Scientist: The target is a tRNA(adenine(34)) deaminase, with this sequence: MNTNHTRFMNEAIKEAKIGLNEGGIPIGSVIVYKDQIIGRGHNQRVQNGNPLLHGEMDALQNAGRLDSSIYRESTIYSTLSPCIMCSGTIVHYKIPILVVGENETVKDTTMCEDFLIDNKIEIINMDVDECKSMMSTFIHNNKELWFEDISI

The starting minibinder is: QEAERYERALVLALLYSKSPEERERYRQRLLAHARSLTSPADRDRFLRVLAEGAAEYEERRREEGEDDSEAARRRRRALAASLEEVRRVLRQ

The predicted pose of the binder on its target:
Amino acid sequence: MNTNHTRFMNEAIKEAKIGLNEGGIPIGSVIVYKDQIIGRGHNQRVQNGNPLLHGEMDALQNAGRLDSSIYRESTIYSTLSPCIMCSGTIVHYKIPILVVGENETVKDTTMCEDFLIDNKIEIINMDVDECKSMMSTFIHNNKELWFEDISI
Amino acid sequence: QEAERYERALVLALLYSKSPEERERYRQRLLAHARSLTSPADRDRFLRVLAEGAAEYEERRREEGEDDSEAARRRRRALAASLEEVRRVLRQ
């Protein structure tokens, strides 16, 4: 049964909701090694005034300094398909599997997805309605904040 | 091996594509890769990767509770047709 993907995506969604309740961008991530969450986080651009702390980056920071072999056996879950910065980080640490909640609420995820695939990263799009709805609502209500994060 | 990992990433990209446009893009990439393989061993490897990827995808679908809508059935038929076309190229 594939309850582990659903379970861990739900944990990423919890992180996204924490970020939203703090007034930030509702994108959450968790990093999983051997069925254990080793790092979790959410976009902290607003909360910490830090343009680098996307959900994936926050989760990786919170996982801490680990042997590279741990990352090579890990799966990263994100509520939204990653930007180029986070995609580069996933490739850099050779995290073999990326599970995303959706790739629909942002324009043109093709470049980052192709980059990940060309670097042999498996991408699983769960196409989760809650992830899409939460992001669509946020983007509609907070366009300036969102466009700052994606550098538009 | 590096080629097998790339092939697996491509197969999963097709299987988890959500729009007809994404599906067509990855179908074309799979076909192009299949056509680039000239040795029987490389072709056999890619056939195995296709089979293993499809089987893993089907197992996850069964475990997650399959959507039985007409749109979902149409999508599954299109995926199966795409995989079969890639297999045909590999067996030529």

How does it sit?

Colleague: Mainly on its first two helices. Binder Ala9, Leu10, Ala13 and Tyr26 gather around target Ile117, and binder Tyr16 rests on target Ile124. Salt bridges surround this nonpolar center: binder Glu2 to target Lys120, Arg8 to Glu122, Lys18 to Glu104, Arg25 to Asp114, and Arg29 to Asp114 and Asp118. All structures and outcomes here are computed, with effects judged by comparing predicted interfaces rather than by measurement.

Scientist: Each round alters the parent, the best binder so far. What do Glu2→Lys, Leu10→Phe, Tyr26→Leu and Glu63→Arg do together?

Colleague: They are predicted to weaken binding greatly, and no reliable pose emerges. Lys2 would put like charge beside target Lys120, while positions 10 and 26 reshape the cover over target Ile117. The blame can't be divided.

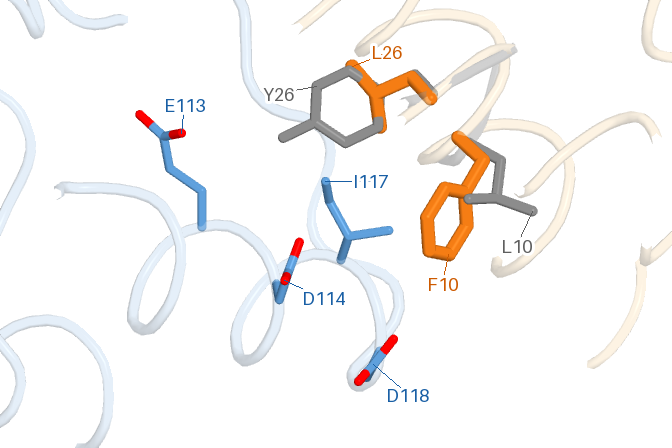
Leu10→Phe and Tyr26→Leu overlaid on the parent's pose near target Ile117, with old side chains gray, new ones orange and target residues blue. These views use one predicted model apiece and draw its polar contacts as dashes; some don't hold up in repeat predictions, and the text doesn't count them.

Scientist: And Glu2→Ala alone?

Colleague: It ranks far worse, and its placement is uncertain. Alanine cannot form the salt bridge to target Lys120, which suggests that this pairing anchors helix 1.

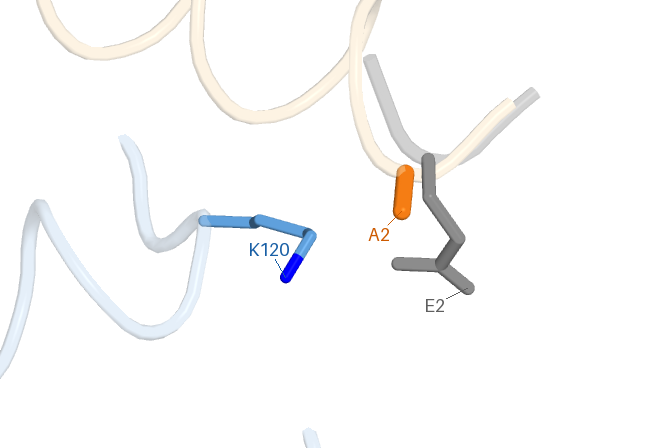
Glu2→Ala overlaid on the parent's pose beside target Lys120.

Scientist: What about Leu12→Arg, Lys18→Arg and Glu64→Asp?

Colleague: Predicted binding is weaker. Arg12 adds a salt bridge to target Glu122, and Arg18 adds one to target Asp127 but approaches the positive Lys132. Binder Leu10 also loses target Ile117. Extra charge pairs don't guarantee a gain.

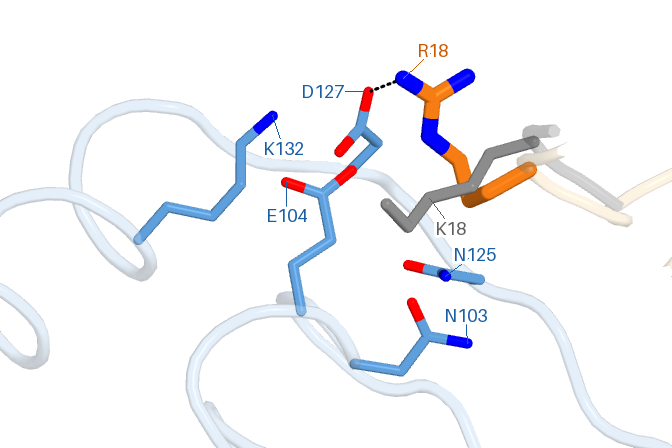
Lys18→Arg near target Glu104, Asp127 and Lys132.

Scientist: Lys18→Val?

Colleague: That ranks better and becomes the parent. This loop position gives up its salt bridge to target Glu104 but still rests on Asp127. The contacts don't explain the gain, though an exposed salt bridge can be worth little because water competes for both charges.

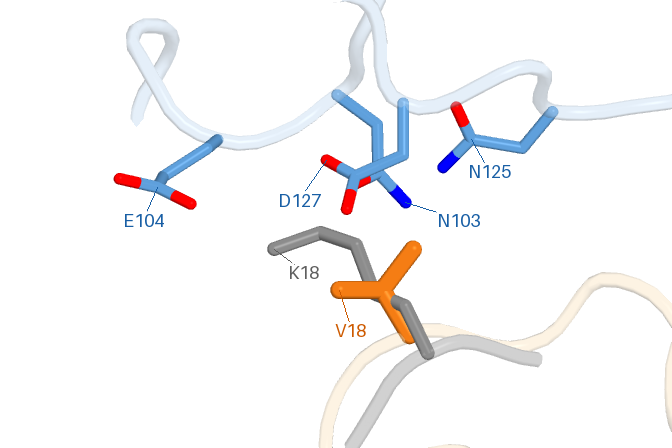
Lys18→Val near target Glu104 and Asp127.

Scientist: Next come Leu12→Thr, Ala54→Arg and Glu63→Arg.

Colleague: They are predicted to strengthen binding, and all carry forward. Thr12 keeps leucine's contact with target Glu122 and adds a hydrogen bond to it. In helix 3, Arg54 has no lasting target contact and Arg63 only brushes target Asn2 and Thr3. The hydroxyl plausibly helps, but its effect isn't isolated.

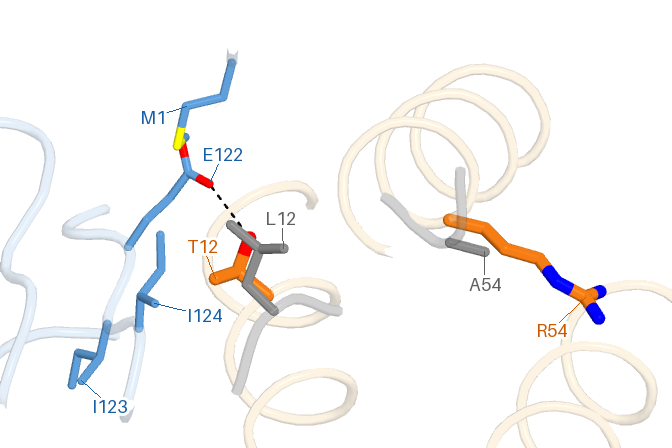
Leu12→Thr and Ala54→Arg, with target Met1, Glu122 and Ile124.

Scientist: Arg8→Pro, Ala9→Leu and Val18→Leu?

Colleague: The variant ranks far worse and can't be placed with confidence. Proline removes the salt bridge to target Glu122 and may distort helix 1. Leucine could be too large where Ala9 fits against target Ile117 and Lys120.

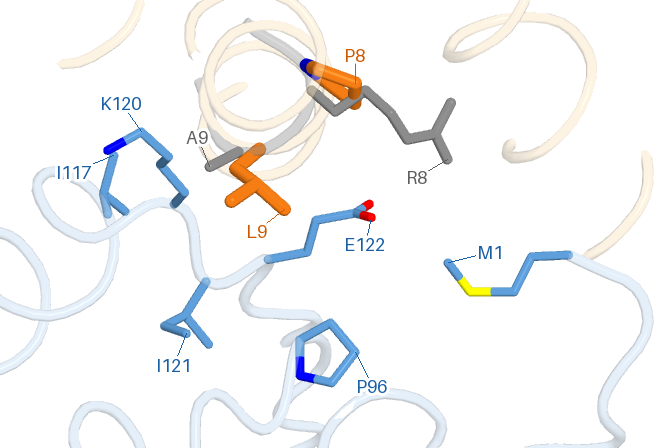
Arg8→Pro and Ala9→Leu overlaid on the parent's pose near target Ile117, Lys120 and Glu122.

Scientist: How about Arg5→Pro, Tyr26→Leu and Leu83→Val?

Colleague: Predicted binding is much weaker. Pro5 still touches target Lys120, but binder Glu2 loses its salt bridge there, perhaps because proline disturbs the helix. Leu26 only grazes target Ile117, which the tyrosine ring covered. Position 83 stays off the interface.

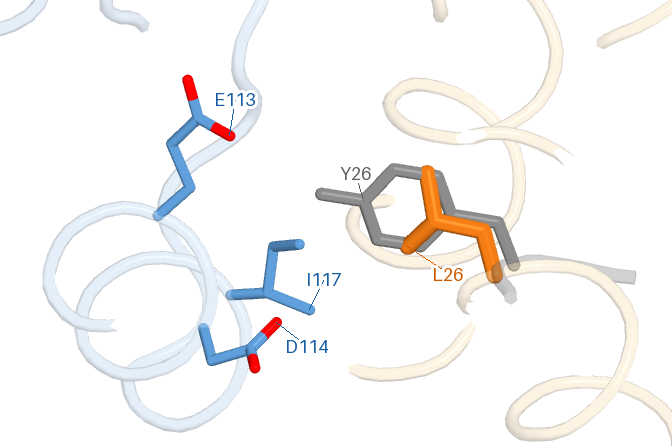
Tyr26→Leu near target Glu113, Asp114 and Ile117.

Scientist: Thr12→Ile, Glu22→Asn and Glu56→Trp?

Colleague: These rank far worse. Ile12 touches target Glu122 but cannot hydrogen-bond to it. In helix 2, Asn22 sheds glutamate's like-charge encounter with target Glu113, but also its hydrogen bond to Asn103. Trp56 makes no steady contact, and binder Ala9 slips off target Ile117. Any of these replacements could contribute.

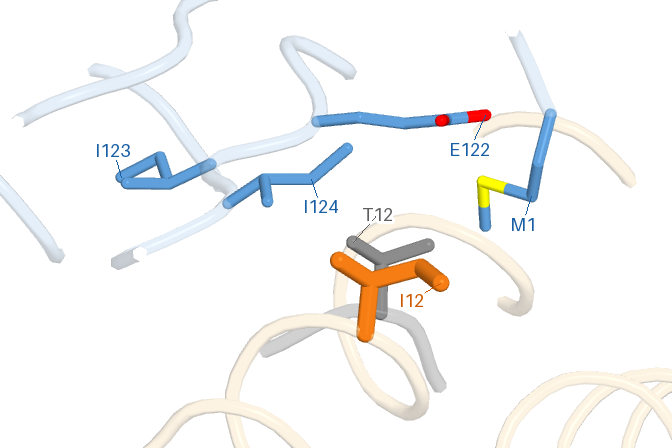
Thr12→Ile near target Glu122, Ile123 and Ile124.

Scientist: Ser19→Thr?

Colleague: Predicted binding is essentially unchanged, so the parent stays. Neither side chain engages the target from this loop position.

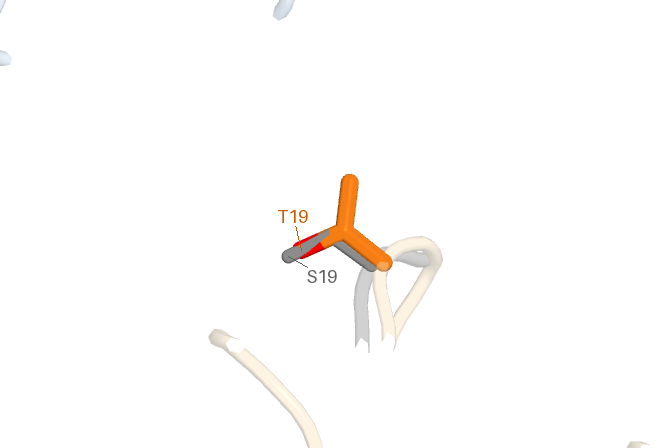
Ser19→Thr, with no target residue near enough to draw.

Scientist: What happens with Leu10→Met, Glu22→Met, Tyr26→His and Arg29→Asn?

Colleague: They are predicted to weaken binding sharply, leaving the pose unresolved. Neutral Asn29 cannot keep the salt bridges to target Asp114 and Asp118, and His26 offers target Ile117 a smaller, more polar ring. Both are plausible causes.

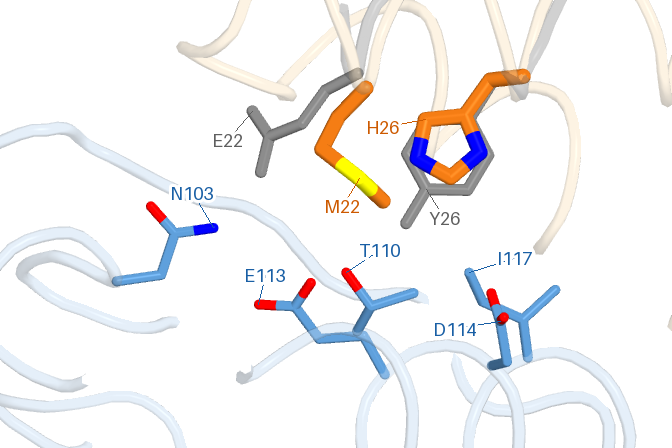
Glu22→Met and Tyr26→His overlaid on the parent's pose near target Asn103, Glu113 and Ile117.

Scientist: And Glu22→Asn with Leu50→Ile, Glu70→Pro and Leu79→Val?

Colleague: This set ranks better and becomes the parent. Asn22 gives up target Asn103 and hydrogen-bonds to Glu113, which glutamate would repel. Binder Tyr26 also bonds to Glu113, and binder Arg60 to target His5. The other replacements lie off the interface and might act through the fold. Charge relief may help, but the same asparagine appeared in a much poorer variant, so context matters.

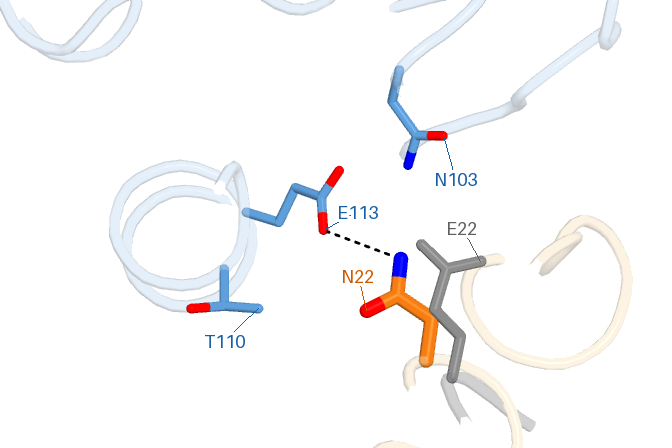
Glu22→Asn near target Asn103, Thr110 and Glu113.

Scientist: Arg8→Lys?

Colleague: It ranks about level, and arginine stays. Lysine keeps the packing and salt bridge with target Glu122, so either long positive side chain seems to serve.

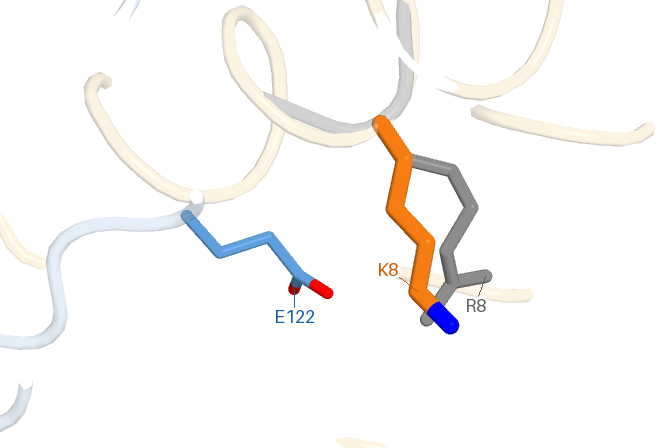
Arg8→Lys beside target Glu122.

Scientist: Arg29→Phe?

Colleague: Predicted binding is far weaker, with no dependable pose. A nonpolar ring replaces the charge that paired with target Asp114 and Asp118. As the only replacement, it strongly suggests that this acidic patch needs a positive partner.

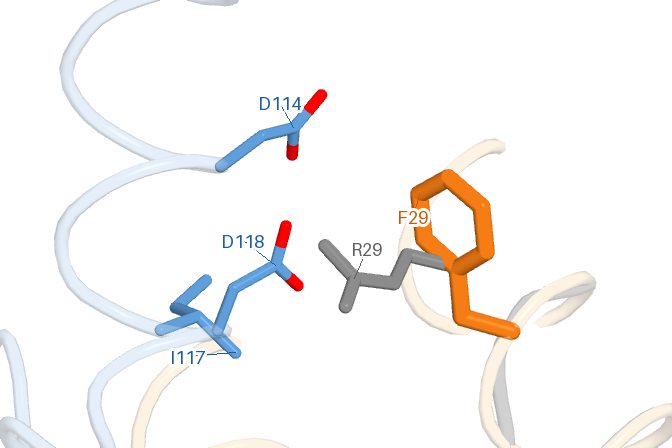
Arg29→Phe overlaid on the parent's pose near target Asp114, Ile117 and Asp118.

Scientist: Glu2→Gln, Tyr6→Glu, Glu59→Phe and Arg60→Lys?

Colleague: Together they rank far worse, and the docking is uncertain. Gln2 lacks the charge for target Lys120, echoing the alanine round. Glu6 would put an acid where tyrosine lay on target Ile117, and Lys60 may not reproduce arginine's hydrogen bond to target His5.

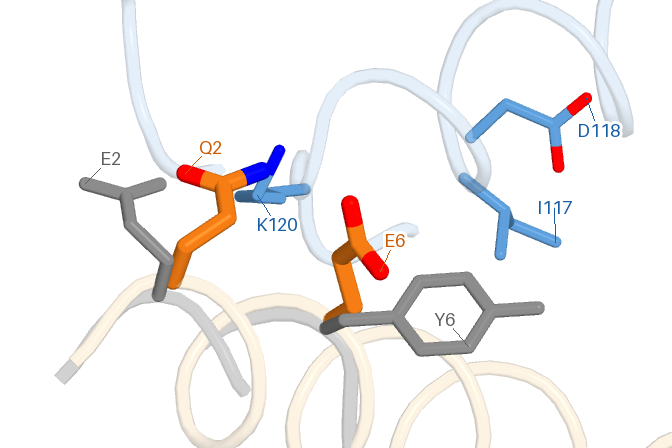
Tyr6→Glu and Glu2→Gln overlaid on the parent's pose near target Ile117, Asp118 and Lys120.

Scientist: What of Arg5→Asp, Ala9→Thr, Thr12→Asn and Asn22→Ser?

Colleague: Much weaker binding is predicted, without a trustworthy pose to explain it. Asp5 shortens a side chain that leaned on target Lys120, and Thr9 may crowd target Ile117. The hydrogen bonds from positions 12 and 22 may not survive either.

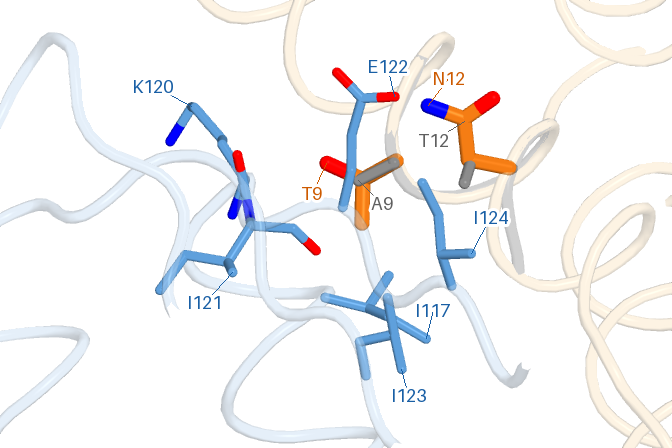
Ala9→Thr and Thr12→Asn overlaid on the parent's pose near target Ile117, Lys120 and Glu122.

Scientist: Thr12→Tyr?

Colleague: It ranks far worse. The ring touches target Ile124 as well as Glu122, but threonine's hydrogen bond is gone, as is the one from binder Arg60 to target His5. Its bulk may shift the binder, and its hydroxyl is probably too far out to substitute.

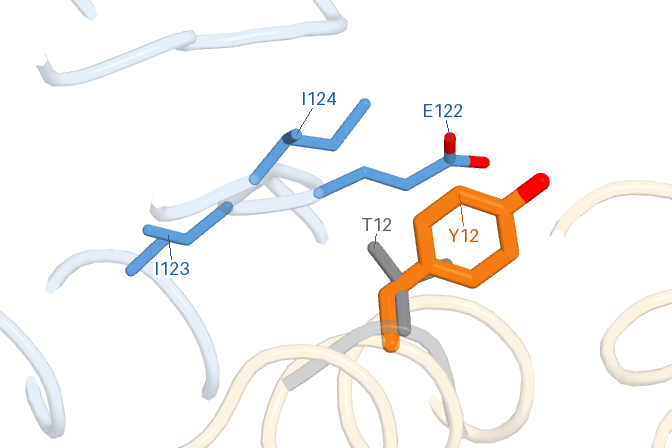
Thr12→Tyr near target Glu122 and Ile124.

Scientist: Asn22→His?

Colleague: The ranking hardly moves, so asparagine remains. Histidine keeps the hydrogen bond to target Glu113 and adds bonds to Asn103 and Thr109, without a predicted benefit.

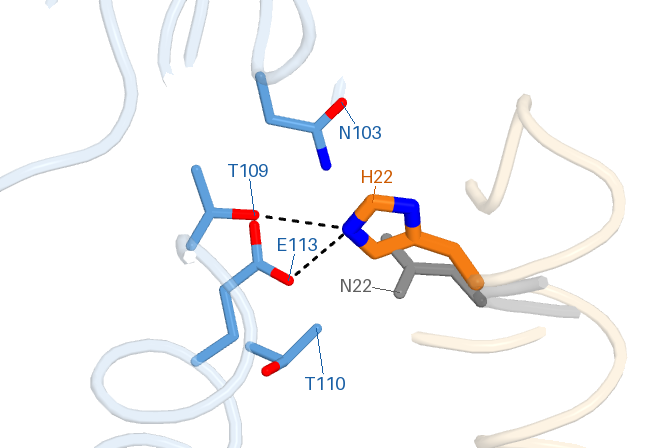
Asn22→His near target Asn103, Thr109 and Glu113.

Scientist: Leu10→Met, Val18→Ile, Tyr26→Phe and Arg63→Leu?

Colleague: They are predicted to weaken binding. Met10 loosens the contact with target Ile117. Phe26 still covers that residue but lacks the hydroxyl for target Glu113, and Leu63 loses arginine's hold on target Asn2 and the Thr3 backbone. Gains such as Ile18 reaching target Asn125 apparently don't compensate.

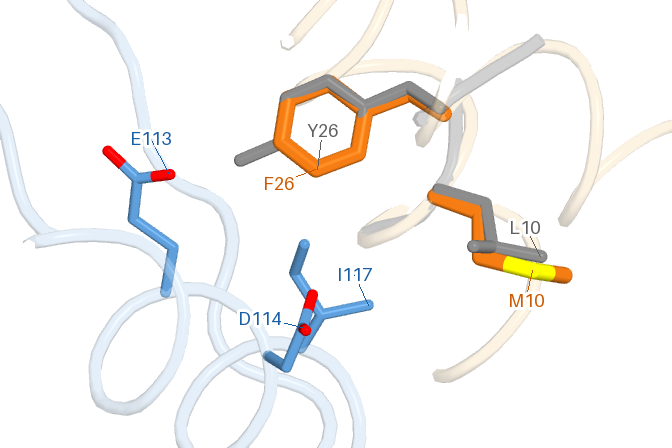
Tyr26→Phe and Leu10→Met near target Glu113, Asp114 and Ile117.

Scientist: Which design is best overall?

Colleague: The one carrying Leu12→Thr, Lys18→Val, Glu22→Asn, Leu50→Ile, Ala54→Arg, Glu63→Arg, Glu70→Pro and Leu79→Val. It ranks far better than the start, with a confidently predicted interface.

Its sequence is: QEAERYERALVTALLYSVSPENRERYRQRLLAHARSLTSPADRDRFLRVIAEGRAEYEERRRREGEDDSPAARRRRRAVAASLEEVRRVLRQ

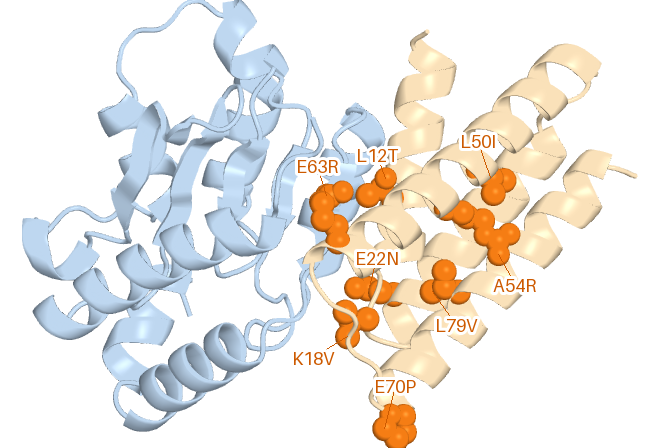
The final complex, with the target pale blue, the binder pale orange and side chains that differ from the start as orange spheres.

Scientist: So what does this target want from a binder?

Colleague: The predictions favor close packing around target Ile117, using small Ala9 and Ala13 with larger Tyr6, Leu10 and Tyr26, while binder Tyr16 covers target Ile124. Around that center, they favor matched charges: Glu2 for target Lys120, Arg29 for target Asp114 and Asp118, supported by Arg25, and arginine or lysine at 8 for target Glu122.

At the edges, they favor threonine at 12, valine at 18, and asparagine or histidine at 22 facing target Glu113. Binder Arg60, Arg63 and Glu64 add hydrogen bonds near the target's N-terminus.

The clearest things to avoid, each seen in isolation, are losing the charge at 2 or 29 and placing tyrosine at 12. Prolines in helix 1, larger residues at 9 and replacements of Tyr26 also look risky, though that evidence comes only from combinations.